Designing a minibinder against nitrogen regulatory protein P-II

The starting design was a 65-residue minibinder, with three helices and a short strand, modelled against nitrogen regulatory protein P-II. All structures and binding effects here were computed rather than measured, and could be wrong.

Target sequence: MKKIEAIIKPFKLDEVKEALQEVGLQGITVTEAKGFGRQKGHTELYRGAEYVVDFLPKVKVEVVLADENAEAVIEAIRNAAQTGRIGDGKIFVSNVEEVIRIRTGETGLDAI

Starting design: SRIRREAERIIGLEDPDRPDLLEKVESITRIVEAANAGDPDVSGSFSEEMLASLRRLRDLLAAAQ

Co-folded model of the target and the binder:
Amino acid sequence: MKKIEAIIKPFKLDEVKEALQEVGLQGITVTEAKGFGRQKGHTELYRGAEYVVDFLPKVKVEVVLADENAEAVIEAIRNAAQTGRIGDGKIFVSNVEEVIRIRTGETGLDAI
Amino acid sequence: SRIRREAERIIGLEDPDRPDLLEKVESITRIVEAANAGDPDVSGSFSEEMLASLRRLRDLLAAAQ
């Protein structure tokens, strides 16, 4: 099983959610995040394209799925979240040894 | 200008002049509301400040139409 964690721009949240629904995913986790990186804000230079490095609003989208579905889902997220500009974020992929549904005690793929 | 600054600050939008901005902000706000309400399809948590900021941006956009 894989866990996918995508740090994305907040204005892409609706597009990412829609893309994940189109590939058949049910249930996602979304959380507020702050990003610190190379993206810069505007200054009094009237949009001279200079950004001040600071904490920026981001959203983390999390999903757990079967290994065979990971590549299609990663591509769906990347395409939906991409602008081609600095600050598009990152997708982290990790292995998950076990998933347990708290309500039922179901485990593994039956619990995702 | 105020709408542009709020859109950049709250959702990181780089082009606030897009014609579908109100619909987009409404959609994002509904997702955040669903997450905070414990919707079975969308889990998560957003601060009350973030949600209030989204709602204010939505209202500013609606008033500008």

The binder sat on two neighboring surfaces. Its Ile11, Leu13, Lys24 and Ile28 gathered around the target's Phe11, in a short helix, with salt bridges from binder Glu14 and Lys24 nearby. Its strand, around Ser43 and Ser45, made backbone hydrogen bonds to the target strand running from Ile28 to Glu32, and binder Phe46 lay against that strand just beyond. Each new design added mutations to the running best, initially this one.

The first design combined A35L, in the binder's second helix, with S47R, in the loop after its strand. The pair was predicted to compromise affinity severely, and no reliable pose emerged. Ala35 had only grazed the target's Val30, while Ser47 had hydrogen bonded to the target's Glu32. Arginine might seem a natural partner for glutamate, but either larger side chain could have crowded the interface.

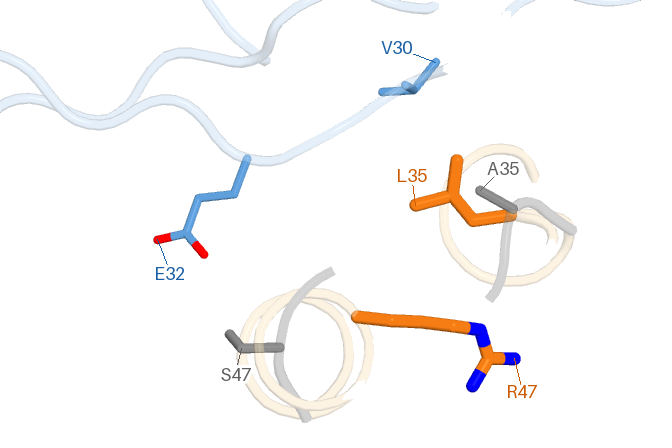
A35L and S47R near the target's Val30 and Glu32, with old side chains in gray, new ones in orange and target residues in blue. In every panel, a dashed line is a polar contact in that particular model; the discussion ignores those that don't recur across predictions.

With L13P in the binder's first loop and S43P in its strand, expected affinity fell sharply, again without a dependable pose. Leu13 had rested on the target's Phe11, and Ser43 had made backbone hydrogen bonds with the target's Ile28 and Val30. Proline lacks the amide hydrogen that strand pairing uses, which makes S43P a reasonable suspect, though it was not tested alone.

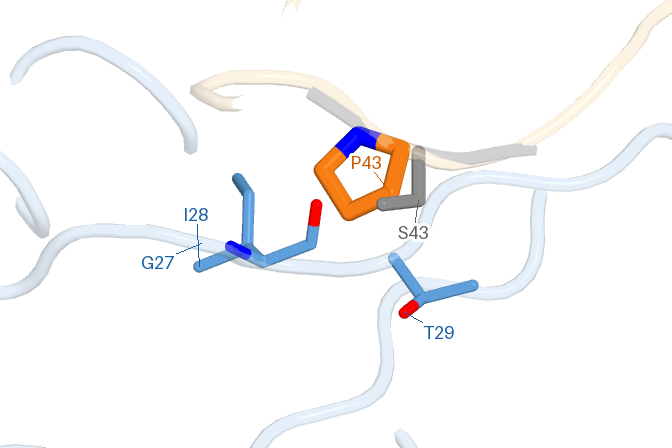
S43P beside the target's Gly27, Ile28 and Thr29.

Next came I11Y, at the end of the first helix, and E14R, in the following loop, which together brought a predicted loss of affinity. Tyr11 kept the contact with the target's Pro10 and the backbone bond to its Phe11, but lost isoleucine's packing against Phe11. Arg14 gave up glutamate's salt bridges to the target's Lys9 and Arg85, as one would expect from a charge reversal. Binder Met50 picked up a contact with the target's Pro10, evidently too little to compensate.

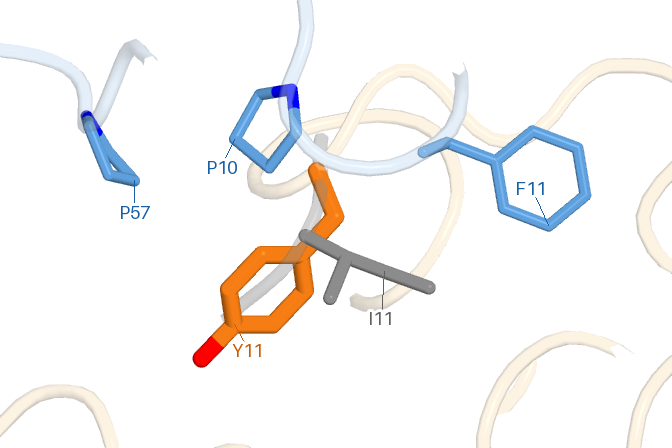
I11Y with the target's Pro10, Phe11 and Pro57.

The design pairing L13Y with S43P was a large computed regression from the running best. It could not be placed on the target with confidence. Binder position 13 now offered a ring to the target's Phe11, but the result matched the earlier proline design, consistent with S43P disrupting strand pairing in both.

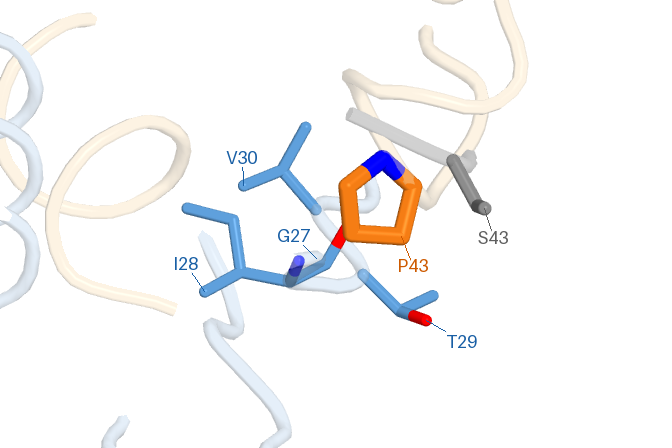
S43P laid onto the earlier design's pose, with the target's Gly27, Ile28, Thr29 and Val30.

F46W, just past the binder's strand, strongly disfavored binding in the model and left no convincing pose. Phe46 had lain against the target's Val30, Thr31, Glu32 and Val59. Tryptophan is also aromatic, but its double ring was probably too large for that space.

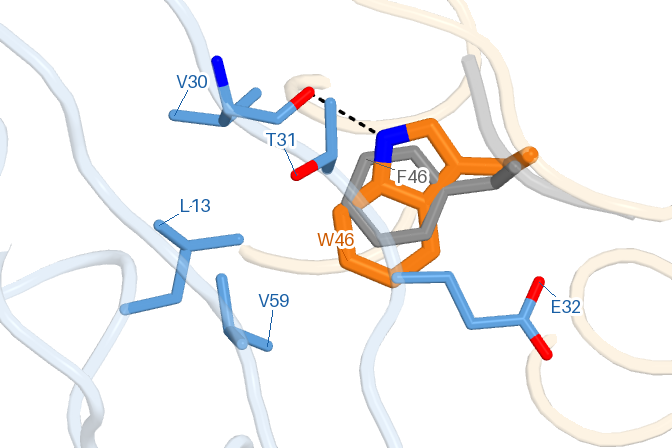
F46W among the target's Leu13, Val30, Thr31, Glu32 and Val59.

Put simply, I28E was predicted to make the binder stick far less tightly, and its placement became uncertain. Ile28, in the second helix, had packed against the target's Phe11 and Asp14. Glutamate would remove that hydrophobic surface and bring a negative charge close to Asp14.

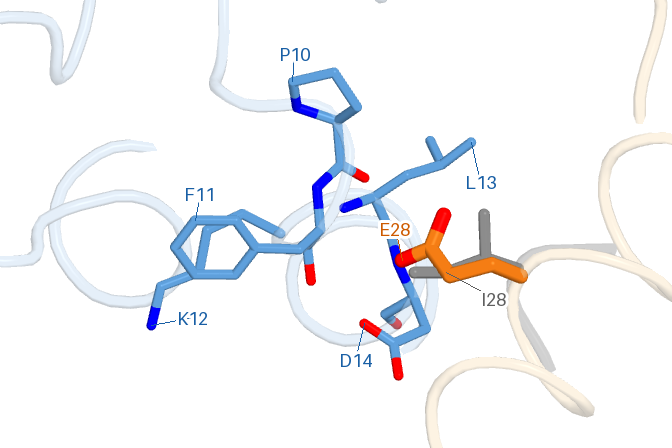
I28E with the target's Pro10, Phe11, Lys12, Leu13 and Asp14.

The F46L mutation compromised predicted affinity. Leucine still touched the target's Val30, Thr31 and Glu32 but no longer reached Val59. Being hydrophobic was apparently not enough here without the length and flat face of phenylalanine.

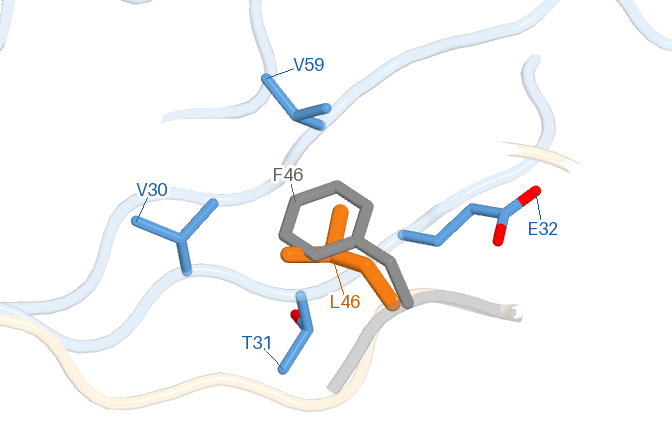
F46L against the target's Val30, Thr31, Glu32 and Val59.

With I28M, affinity was expected to decrease. Methionine touched the target's Pro10 instead of Phe11 and Asp14, and binder Ser45 lost its backbone bond to the target's Glu32. A flexible chain seemed a poor substitute for compact, branched isoleucine.

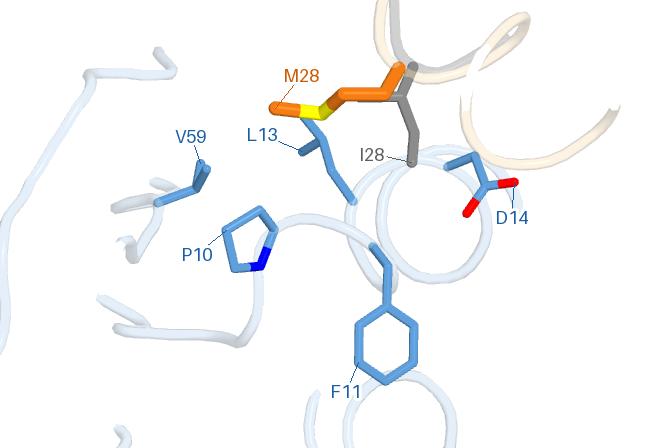
I28M with the target's Pro10, Phe11, Leu13, Asp14 and Val59.

M50Y, in the third helix, registered as a predicted affinity gain. Tyrosine packed against the target's Glu32, just as methionine had, so the contacts did not explain the difference. A stiffer, broader side chain may have covered that surface better. This design became the running best, and Tyr50 was carried forward.

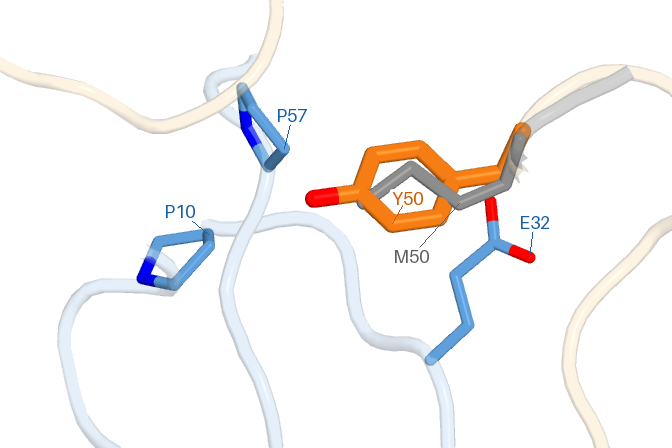
M50Y near the target's Pro10, Glu32 and Pro57.

Adding P16A, in the first loop, together with I28L was a modelled step back from the running best. Neither proline nor alanine at position 16 made a lasting target contact. Leu28 traded the target's Phe11 and Asp14 for its Pro10 and Leu13. Binder Ser27 gained a contact with target Asp14, while binder Ile11 lost its contact with target Pro10. The resemblance to I28M suggests that leucine was the problem.

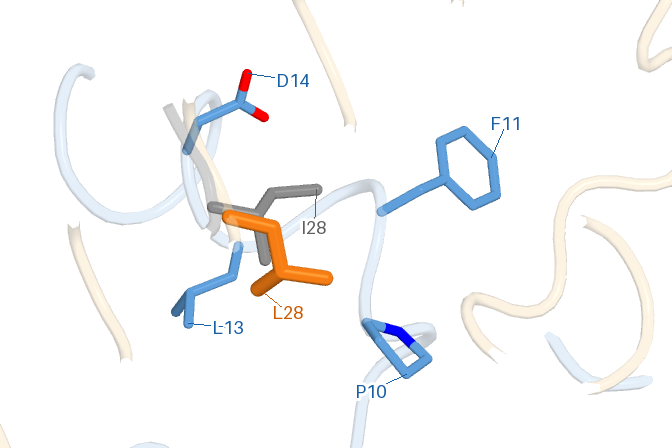
I28L with the target's Pro10, Phe11, Leu13 and Asp14.

P16A combined with V42I, in the binder's strand, favored binding in the prediction. Ile42 packed against the target's Lys17, as valine had, and Ala16 now touched the target's Arg85. Binder Asp17 gained packing on the target's Phe11 and a salt bridge to Arg85, and binder Glu14 regained the salt bridge to Lys9 seen at the start. Removing proline may have let the loop settle closer, but the credit belongs to the pair. Both mutations joined Tyr50 in the new running best.

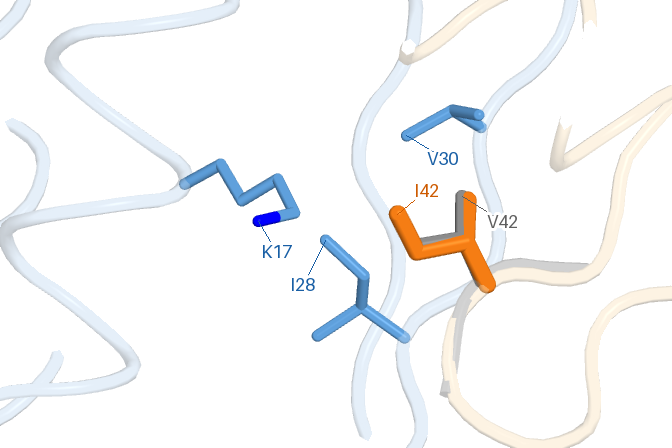
V42I beside the target's Lys17, Ile28 and Val30.

L13I with F46H made the modelled binder stick much less tightly. Ile13 kept leucine's contact with the target's Phe11, whereas the smaller, more polar His46 retained the target's Val30, Thr31 and Glu32 but missed Val59. Binder Asp17 lost both its target contacts, and binder Ser27 left the target's Asp14. The missing Val59 contact echoed F46L, although L13I may have contributed.

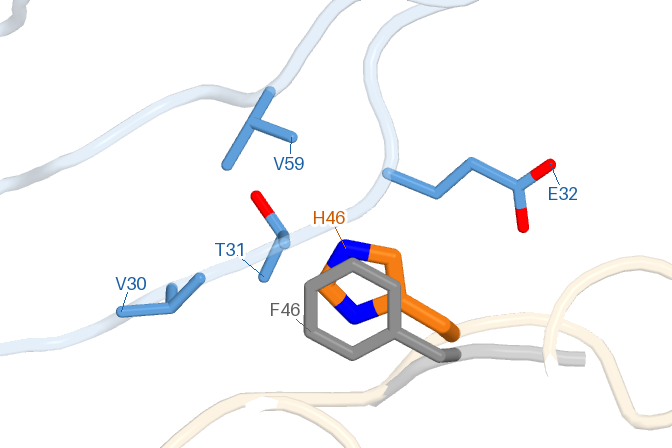
F46H with the target's Val30, Thr31, Glu32 and Val59.

The I28M mutation, tried on this newer background, cut predicted affinity heavily. Methionine again abandoned the target's Phe11 and Asp14, this time for its Pro10 and Leu13. Binder Ile11 lost the target's Pro10, and binder Asp17 lost the target's Phe11 and Arg85, suggesting that a poor fit in the helix could unsettle the loop too.

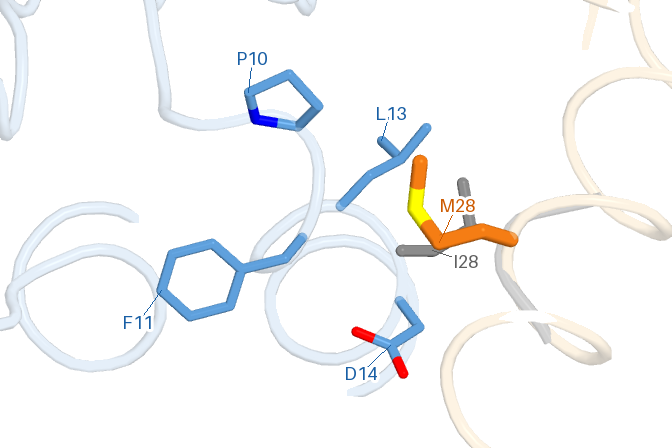
I28M among the target's Pro10, Phe11, Leu13 and Asp14.

When G12R and E14Y entered the first loop together, expected affinity dropped steeply and the pose shifted. Gly12 had lightly brushed the target's Lys9, Pro10, Phe11 and Pro57, while arginine held no stable contact. Tyr14 exchanged the salt bridges to the target's Lys9 and Arg85 for packing on its Phe11, Phe55 and Leu56, plus a hydrogen bond to the Leu56 backbone. Binder Leu13, Asp15 and Leu21 found new contacts, but binder Ile11 lost its hold on the target's Pro10 and Phe11. The new contacts apparently could not replace the original anchors.

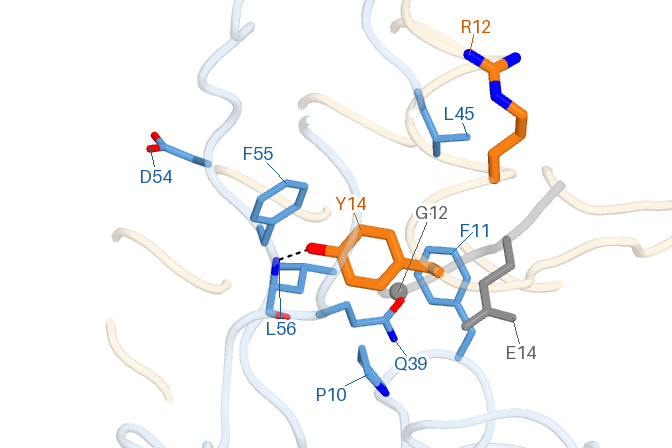
E14Y and G12R, with the old binder laid onto the new pose, near the target's Pro10, Phe11, Gln39, Leu45, Asp54, Phe55 and Leu56.

F46Y signaled a large predicted loss of affinity. Tyrosine adds only a hydroxyl, yet it lost the target's Val59 while keeping Val30, Thr31 and Glu32. A polar tip probably suits that hydrophobic spot poorly. Farther away, binder Glu14 stopped packing on the target's Arg85, and binder Asp17 lost both its contacts.

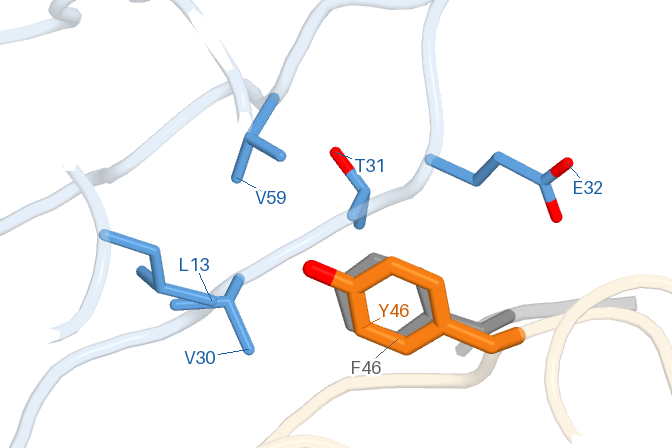
F46Y with the target's Leu13, Val30, Thr31, Glu32 and Val59.

A16V left computed binding about level with the running best and was not kept. Valine lacked alanine's contact with the target's Arg85. Binder Glu14 lost its salt bridge to target Lys9 and its packing on Arg85, and binder Asp17 lost its packing on target Phe11. These particular loop contacts therefore seemed individually dispensable.

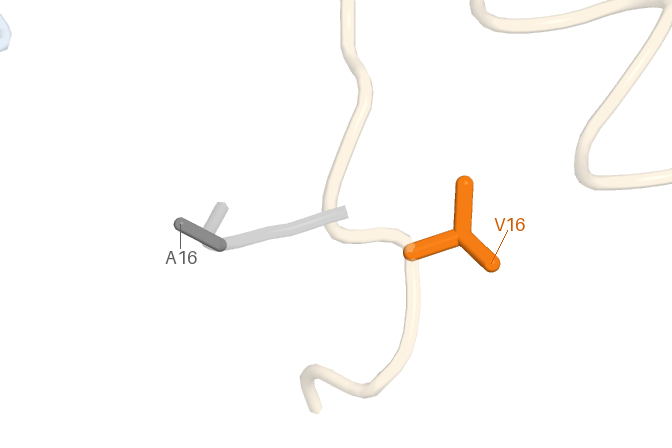
A16V, with the old binder laid onto the new pose and no target residue close enough to draw.

D15N in the first loop, together with F46Y, strongly disfavored predicted binding, and no trustworthy pose remained. Asp15 had made no steady contact with the target. F46Y had been damaging alone, so what removing the charge at position 15 added was unclear.

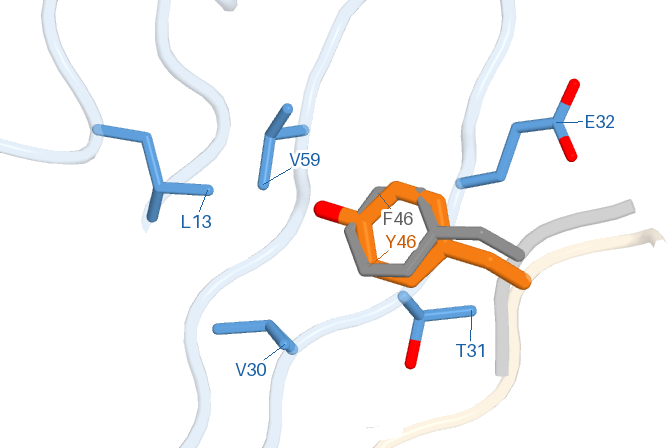
F46Y, from the design also carrying D15N, among the target's Leu13, Val30, Thr31, Glu32 and Val59.

Combining I42V with F46Y was predicted to loosen the binder's grip greatly. Val42 touched the target's Val30 as well as Lys17, but Tyr46 again missed the target's Val59, and binder Asp17 again lost the target's Phe11 and Arg85. Since F46Y alone did much the same, this said little about valine versus isoleucine.

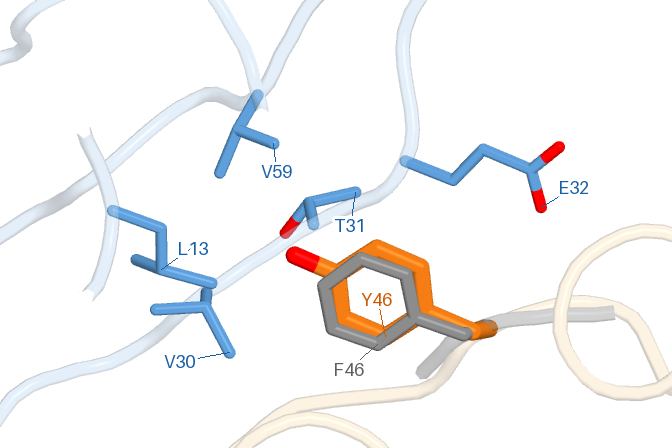
F46Y, from the design also carrying I42V, beside the target's Leu13, Val30, Thr31, Glu32 and Val59.

The best design overall carried P16A, V42I and M50Y. Its interface was modelled with confidence, and its predicted binding was far better than that of the starting design.

Final design: SRIRREAERIIGLEDADRPDLLEKVESITRIVEAANAGDPDISGSFSEEYLASLRRLRDLLAAAQ

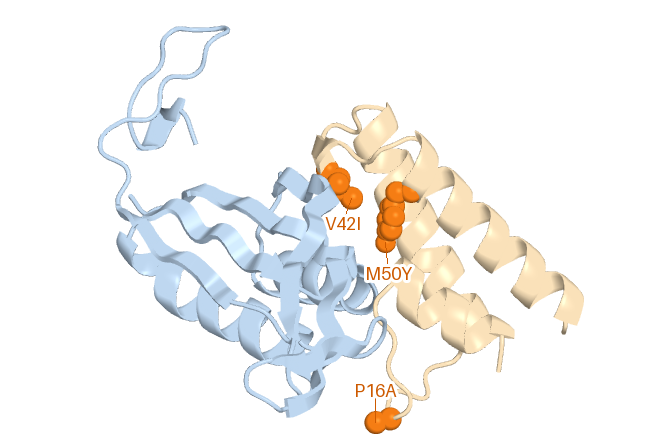
The final complex, with the target in pale blue, the binder in pale orange and side chains that differ from the start as orange spheres.

For this target, the predictions favor a binder that holds both the Phe11 patch and the exposed strand. The clearest preferences are isoleucine at binder position 28, against the target's Phe11 and Asp14, and phenylalanine at 46, reaching the target's Val59. Even close relatives fared worse at both. Tyrosine is favored over methionine at 50, against the target's Glu32, and Ala16 with Ile42 is favored as a pair, with valine tolerated at 16.

On less direct evidence, the predictions also favor keeping binder Ile11 and Leu13 on the target's Phe11, acidic residues at 14 and 17 facing its Lys9 and Arg85 region, and an intact pairing backbone at 43 and 45. Binder Lys24, which bridges to the target's Asp14 and Glu15, and Ile31, which packs on the same helix, belong to the interface but were never varied. The things to avoid are a negative charge at 28, a change of size or a polar group at 46 and, more tentatively, proline in the strand or bulky replacements for Gly12, Ala35 and Ser47.